Swapping side chains on a minibinder for a Streptomyces DUF6907 protein

The binder covers a valine-rich strand of the target, a DUF6907 domain-containing protein from Streptomyces, along with neighbouring helices and loops that mix hydrophobic and charged side chains. All structures and binding effects here are computed estimates that still need testing at the bench.

Target sequence: MNTNENLSPAAVTSAKVRAVLAGVPQQPTTEQVDRWDATDRPIPFSLTSAAEQLPRRATVSVRGVLVDVQCPSWCVSPHTEKLNFIEDLTHTGEAISLPVRQFDGSVEQVLTAQLVQWPFADKSEPYMSVDADGSGECNEYHGPAGLAFADQLVAHAERIRAEVAKLNGGRS

Starting binder, 77 residues: MSEEELREVLKRLIEIYSKKSDENTQIRIILEFDGSIFVIEINLKTGNFVIYEVISSDVSEYKPASPEDAERLRALL

Modelled complex:
């Protein structure tokens, strides 16, 4: 057997690590074997939905040691950063932004929001991170505060609509 | 990486996972040790260790780690 001849630290990448993890025998149950087969074959429409519901797994490097982690469903991070401490691991959601046209015609992204979690830190609750003005300085909105912030945005937008409606007014 | 340094990394990983793992019952670790690649799977509720040696560059083939290698790896933990 060709033990370790073709493997090196440099050859072990996220993609190869994922293939290793998918192939490791864990003495799987019948359910695990069926799920395993489903993930490796062409996906019918219904299985695409089922696969999207499964927790995503990723492999992270901590000082060269690779550790398999489970991501929340909203995490889109590729987890390719090399960490010195597992506590520095973050899960990050898709960033959503409001494009705002500037006077010179350029577009700036403001109110950039994304879910963030530091799963191995002392404070590990997920929160909504918002970069309000594009400066890179983010505010953290925990628990109901994120919804309250969203409500403020809706209310402000409705106030703007009310002002714009004055342009269409039937005043005489 | 020295064996001492590896032991420190592994002990810290297990400590942190144990603290944060109410819904995670297993750690899966991949490391190079003594020129070989091993996959270590630790069940945090039972304390059971499963250790496999990767024997192919395609990483599709595993064998149980030899008793000697398994004992050495467990000693790091």
């Amino acid at each position: 057997m060709n033990t370790n001849e073709n493997l090196s630290p440099a050859a072990v990448t996220s993609a190869k690590v994922r293939a290793v993890l998918a192939g490791v025998p864990q003495q799987p149950t019948t359910e695990q074997v069926d799920r395993w087969d489903a993930t490796d074959r062409p996906i019918p429409f219904s299985l695409t939905s089922a696969a999207e519901q499964l927790p995503r797994r990723a492999t992270v490097s901590v000082r060269g040691v690779l550790v398999d982690v489970q991501c929340p469903s909203w995490c889109v991070s590729p987890h390719t950063e090399k960490l010195n401490f597992i506590e520095d691991l973050t899960h990050t959601g898709e960033a959503i932004s409001l494009p705002v046209r500037q006077f010179d015609g350029s577009v700036e992204q403001v109110l950039t929001a994304q879910l963030v979690q530091w799963p191995f830190a002392d404070k590990s609750e997920p929160y909504m991170s918002v970069d309000a003005d594009g400066s890179g300085e983010c505010n953290e909105y925990h628990g109901p505060a994120g919804l309250a912030f969203a409500d403020q945005l809706v209310a402000h937008a409705e106030r703007i609509r009310a002002e714009v409606a004055k342009l269409n007014g039937g005043r005489s | 990486m020295s064996e001492e340094e590896l032991r420190e990394v592994l002990k810290r990983l297990i400590e942190i996972y144990s603290k944060k793992s109410d819904e995670n019952t297993q750690i899966r670790i991949i490391l190079e040790f003594d020129g070989s690649i091993f996959v270590i799977e630790i069940n945090l509720k039972t304390g059971n260790f499963v250790i496999y040696e990767v024997i192919s560059s395609d990483v599709s083939e595993y064998k149980p780690a030899s008793p000697e290698d398994a004992e050495r790896l467990r000693a790091l933990l």

The binder's first helix lies across target Val62, Val65, Val67, Ile86 and Phe120, while its first strand forms backbone hydrogen bonds with target Leu66 and Asp68. Each variant is built from, and compared with, the best design so far, called the reference.

1. With I55T and E61K, the binder is expected to bind about as tightly as before. Both sit in a binder loop, where Ile55 only grazes target Met1 and Glu61 has no lasting partner. Neither replacement engages the target, which may explain why the polarity and charge changes matter so little, although the pose shifts. The starting design remains the reference.

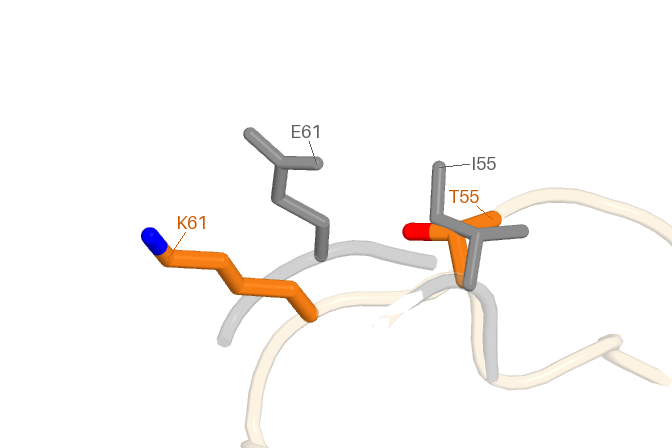
E61K and I55T, with old side chains in gray and new ones in orange; target residues, otherwise blue, are too distant to appear. Here and below, any dashes link polar atoms that lie close in one sampled model; a bond that most other predictions lack is treated as absent in the text.

2. Against the target, the L6I and I30F variant is predicted to perform far worse than the reference. Binder Leu6 only brushes target Val65, but Ile30, on the pairing strand, nestles against target Val17, Leu21 and Leu66. No reliable pose emerges. An aromatic ring may fit that spot poorly, though the two swaps are not tested separately.

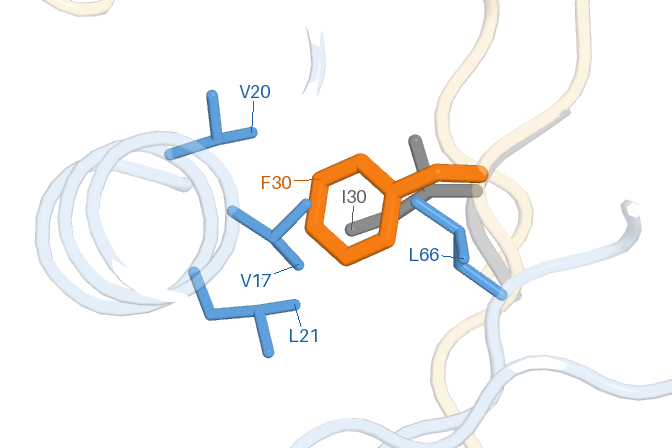
I30F overlaid on the earlier pose, beside target Val17, Val20, Leu21 and Leu66.

3. Here's what R12L, L13W, I30G and V54T do to this binder: they sharply lower predicted affinity. In the reference, binder Arg12 forms a salt bridge with target Glu87, while binder Leu13, Ile30 and Val54 cover hydrophobic surface. The variant cannot be placed with confidence. Lost charge, tryptophan's bulk and glycine's missing side chain could all contribute.

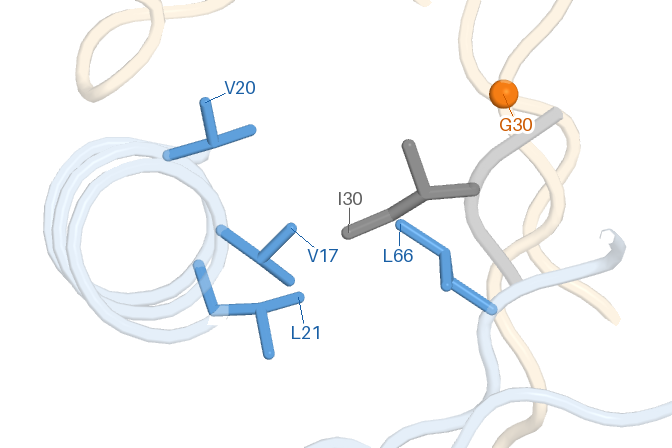
I30G on the earlier pose, with target Val17, Val20, Leu21 and Leu66.

4. With E5V and E61T on the binder, computed affinity falls relative to the reference. Binder Glu5, in the first helix, has a salt bridge to target Arg63, whereas valine merely rests against it. Position 61 stays out of contact. In the shifted pose binder Glu8 takes over the bridge, but binder Leu13 loses target Val62 and binder Ile16 loses target Ile86, so the helix may be less well seated.

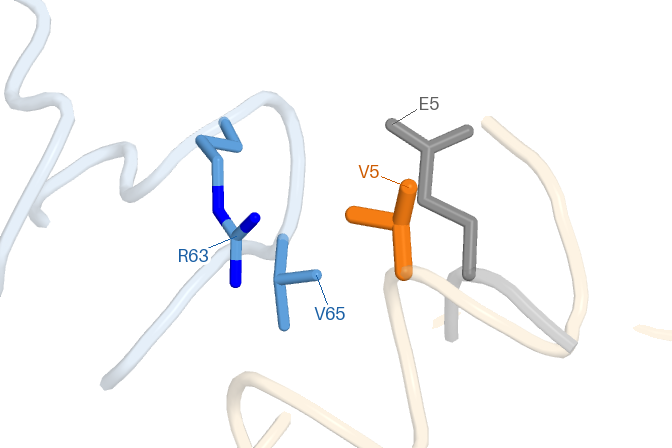
E5V next to target Arg63 and Val65.

5. With M1K and E5L, the modelled complex seems far more loosely bound. Both binder positions lie by target Arg63, which Met1 skims and Glu5 pairs with by charge. Removing the acid and adding a lysine near an arginine could be electrostatically unfavorable, but there is no dependable pose to check this against.

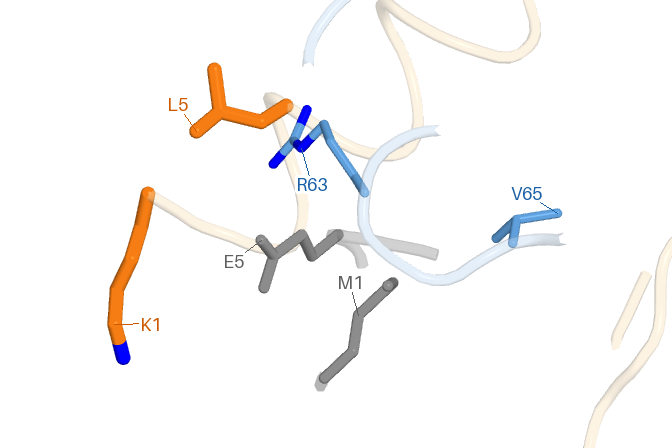
E5L and M1K on the earlier pose, near target Arg63 and Val65.

6. For binding to the target, I55H and S57N are predicted to be of little consequence. The faint touch between binder Ile55 and target Met1 goes, and neither new loop residue finds a stable partner. The binder adopts a different pose, which these local contacts do not explain. The reference stays.

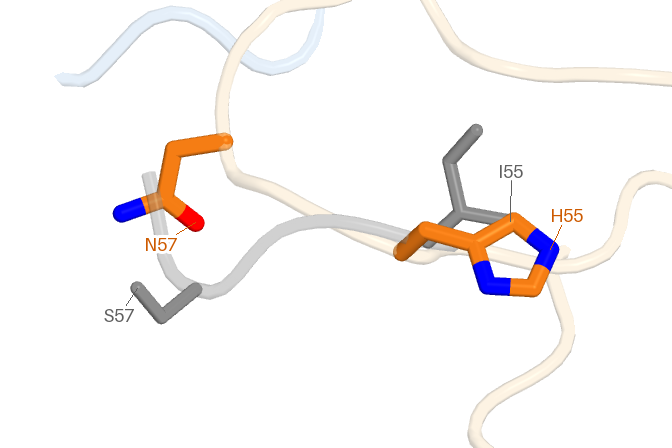
S57N and I55H, with no target residue near enough to draw.

7. With L13M and E32Q, the binder is expected to bind much less tightly. Binder Leu13 sits among target Val62, Val67 and Ile86, while binder Glu32 hardly reaches target Pro9. Both swaps look mild, yet the binding mode becomes uncertain. Flexible methionine may fill the hydrophobic patch less well than branched leucine, though the lost charge at position 32 cannot be excluded.

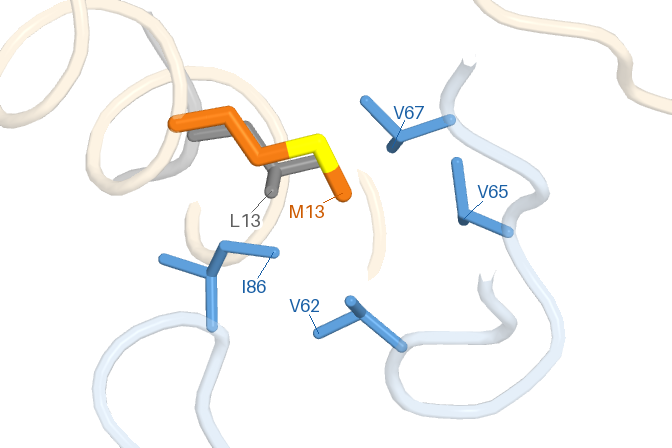
L13M on the earlier pose, among target Val62, Val65, Val67 and Ile86.

8. The variant with I29R, I30E, E41S and E53K is predicted to perform far worse than the reference. Binder Ile29 lightly meets target Val65 and Leu66, and its neighbour Ile30 lies against nonpolar side chains. Binder Glu41 contacts target Gln26, and position 53 has no regular partner. No convincing complex forms in the model, plausibly because charges on the pairing strand are costly to bury.

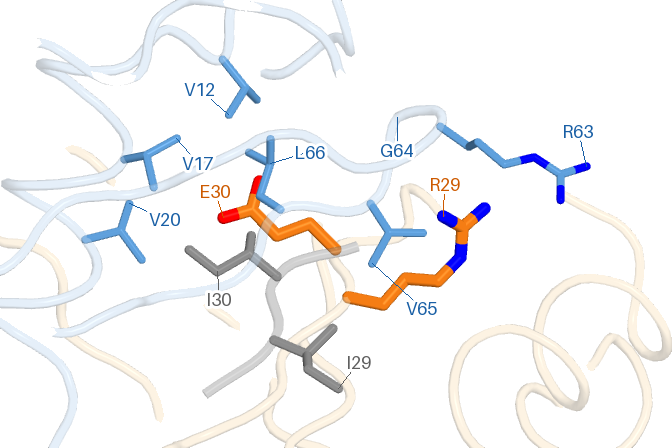
I30E and I29R on the earlier pose, with target residues including Val17, Val20, Val65 and Leu66.

9. Here's what M1I, L13F, R28V and E32Q do: they greatly reduce computed affinity. Binder Arg28 pairs its backbone with target Asp68 and leans on target Leu21, which a short valine might not reach. Phenylalanine could also crowd the site that binder Leu13 occupies. The other two positions make only marginal contact, but with the pose unresolved, no single swap can be blamed.

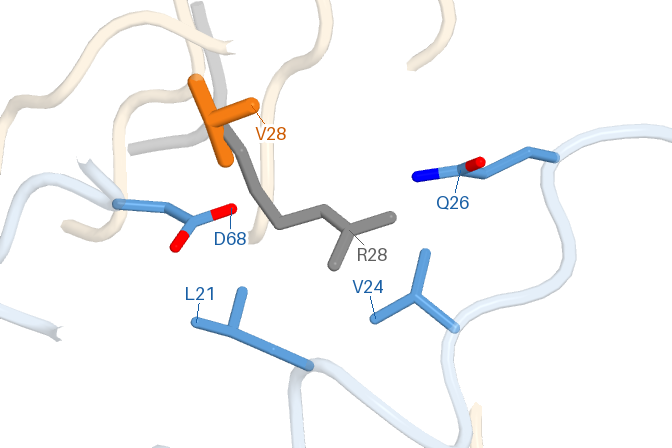
R28V on the earlier pose, with target Leu21, Val24, Gln26 and Asp68.

10. With K20D and S56V on the binder, predicted affinity drops far below the reference. Binder Lys20 lies along target Phe120 and hydrogen-bonds to the backbone of target Ala121 and Asp122, whereas binder Ser56 just brushes target Asn2. The variant has no trustworthy pose. Aspartate is the likelier cause, being short, unable to donate those bonds and liable to repel target Asp122.

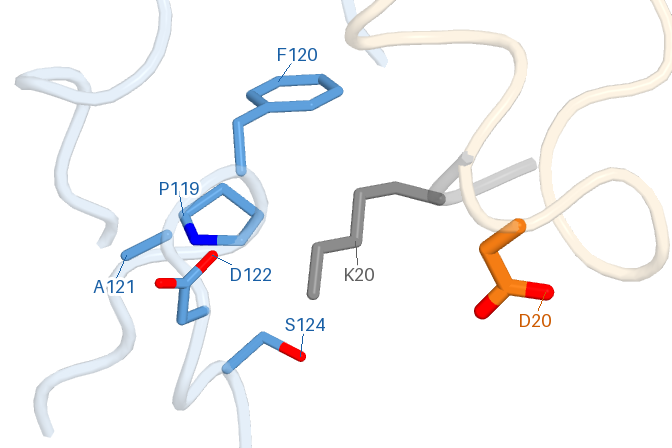
K20D on the earlier pose, facing target Pro119, Phe120, Ala121, Asp122 and Ser124.

11. With I16L, Y17H, R28F and S57D, the modelled complex seems much more loosely bound. Binder Ile16 and Tyr17 both meet target Phe120, binder Arg28 lies against target Asp68, and position 57 is free. The new contacts cannot be assigned reliably. A smaller, polar histidine may cover the hydrophobic surface poorly, and phenylalanine cannot complement an aspartate as arginine can, but these effects are entangled.

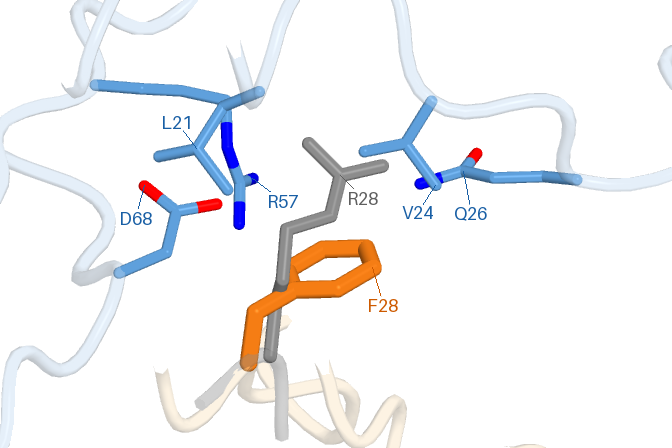
R28F on the earlier pose, with target Leu21, Val24, Gln26, Arg57 and Asp68.

12. For binding, I29T, S56T, S57K and Y62E are predicted to be very harmful. Binder Tyr62, on the fourth strand, rests on target Val24 and Pro25, and the other positions make slight contact or none. The model settles on no clear arrangement. Trading the ring for a charge may cost packing, as may a more polar residue at binder position 29. The starting design is still the reference.

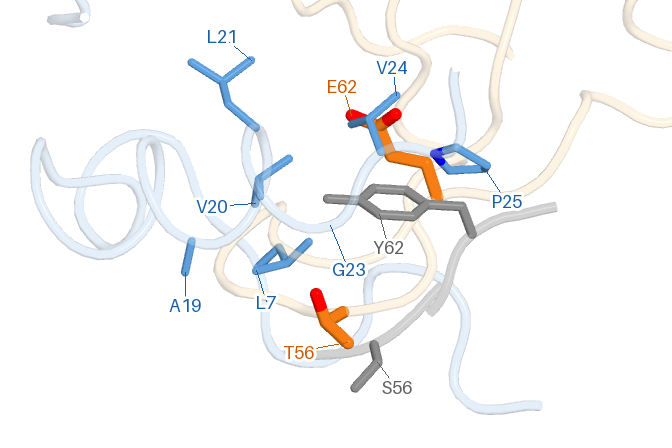
Y62E and S56T on the earlier pose, with target residues including Val20, Val24 and Pro25.

13. With Y17F and N48D, the binder is expected to bind more tightly. Losing the hydroxyl of binder Tyr17 removes a hydrogen bond to the backbone of target Asp68, but the ring keeps target Val67 and Phe120 and adds Val69 and Ile86. As the pose shifts, binder Ile27 also reaches target Val67. Better hydrophobic packing probably outweighs the lost bond, although binder Asp48 could contribute without direct contact. Both swaps enter the new reference.

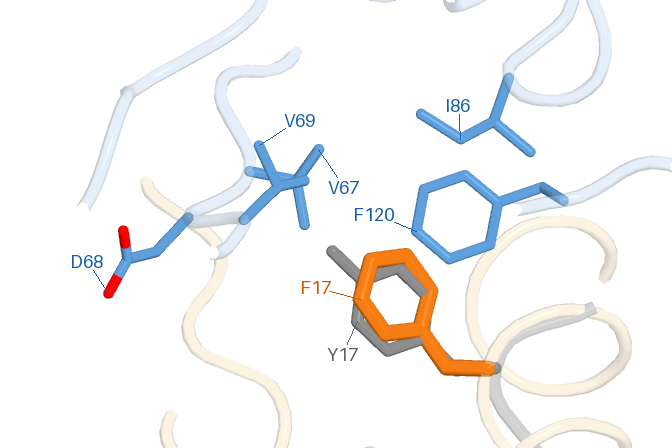
Y17F among target Val67, Asp68, Val69, Ile86 and Phe120.

14. The I37V and S60N variant is predicted to perform on par with the reference. The pose shifts, binder position 37 loses a glancing contact with target Lys16, and binder Asn60 comes just within reach of target Val24 and Pro25. Such fringe contacts seem to count for little, and neither swap is kept.

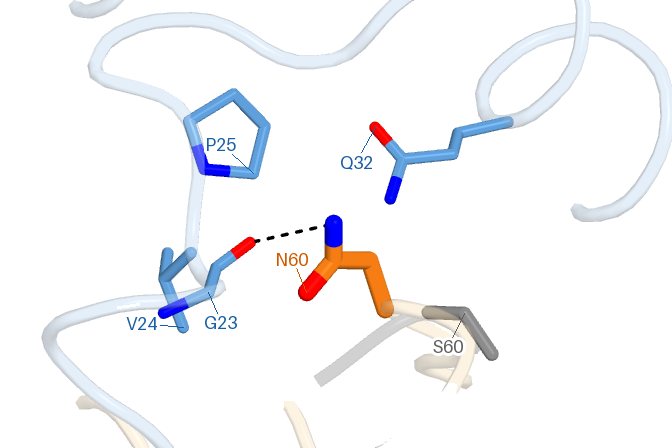
S60N near target Gly23, Val24, Pro25 and Gln32.

15. Here's what I16L, E23N, I29M and R74A do: they raise predicted affinity. Binder Leu16 keeps isoleucine's partners, target Ile86, Glu87 and Phe120, while binder Met29 settles against target Val67, which isoleucine only grazes. Positions 23 and 74 stay uninvolved. The pose shifts, bringing binder Leu10 and Leu31 onto target Val65 and parting binder Ile30 from target Val17. Fuller coverage of the target's strand may explain the gain, though no swap is isolated. All four are carried forward.

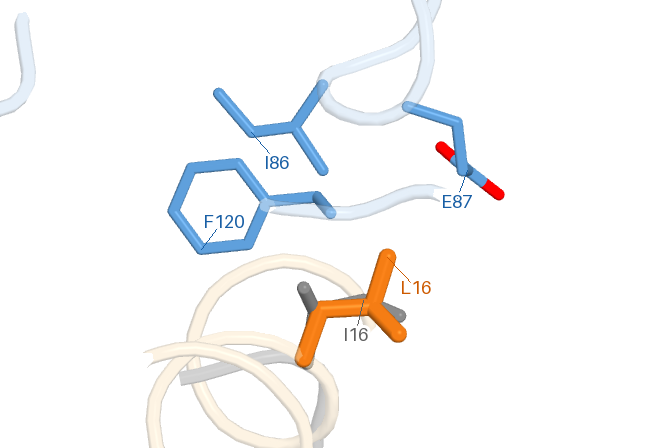
I16L beside target Ile86, Glu87 and Phe120.

The best design overall carries I16L, Y17F, E23N, I29M, N48D and R74A. It has a confidently modelled interface and is predicted to bind far better than the start.

Final sequence: MSEEELREVLKRLIELFSKKSDNNTQIRMILEFDGSIFVIEINLKTGDFVIYEVISSDVSEYKPASPEDAERLAALL

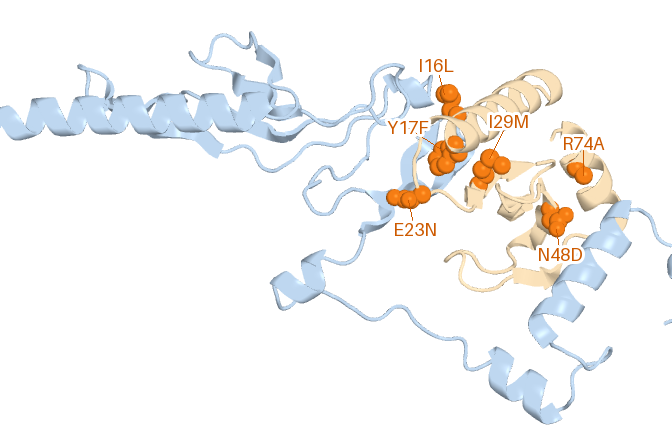
The final complex, with the target pale blue, the binder pale orange and side chains that differ from the start as orange spheres.

For this target, the predictions favor hydrophobic coverage of Val65, Val67, Ile86 and Phe120. The binder's helix supplies Val9, Leu10, Leu13, Leu16 and the nonpolar ring of Phe17. Its first strand adds Ile27, Met29 and Leu31, while Arg28 and Ile30 on that strand pair their backbones with target Asp68 and Leu66. Around this core, long basic side chains fit well: binder Arg12 and Arg28 form salt bridges with target Glu87 and Asp68 respectively, and binder Lys20 reaches the backbone of target Ala121 and Asp122.

The predictions also favor keeping the binder's acid at position 5, leucine at 13 and isoleucine at 30. They disfavor an acid at 20, charges at 29 and 30, and hydrophobic replacements at 28, though each of these lessons comes from combined swaps. Binder loop positions 55 and 60 tolerate the changes tried but offer no predicted gain.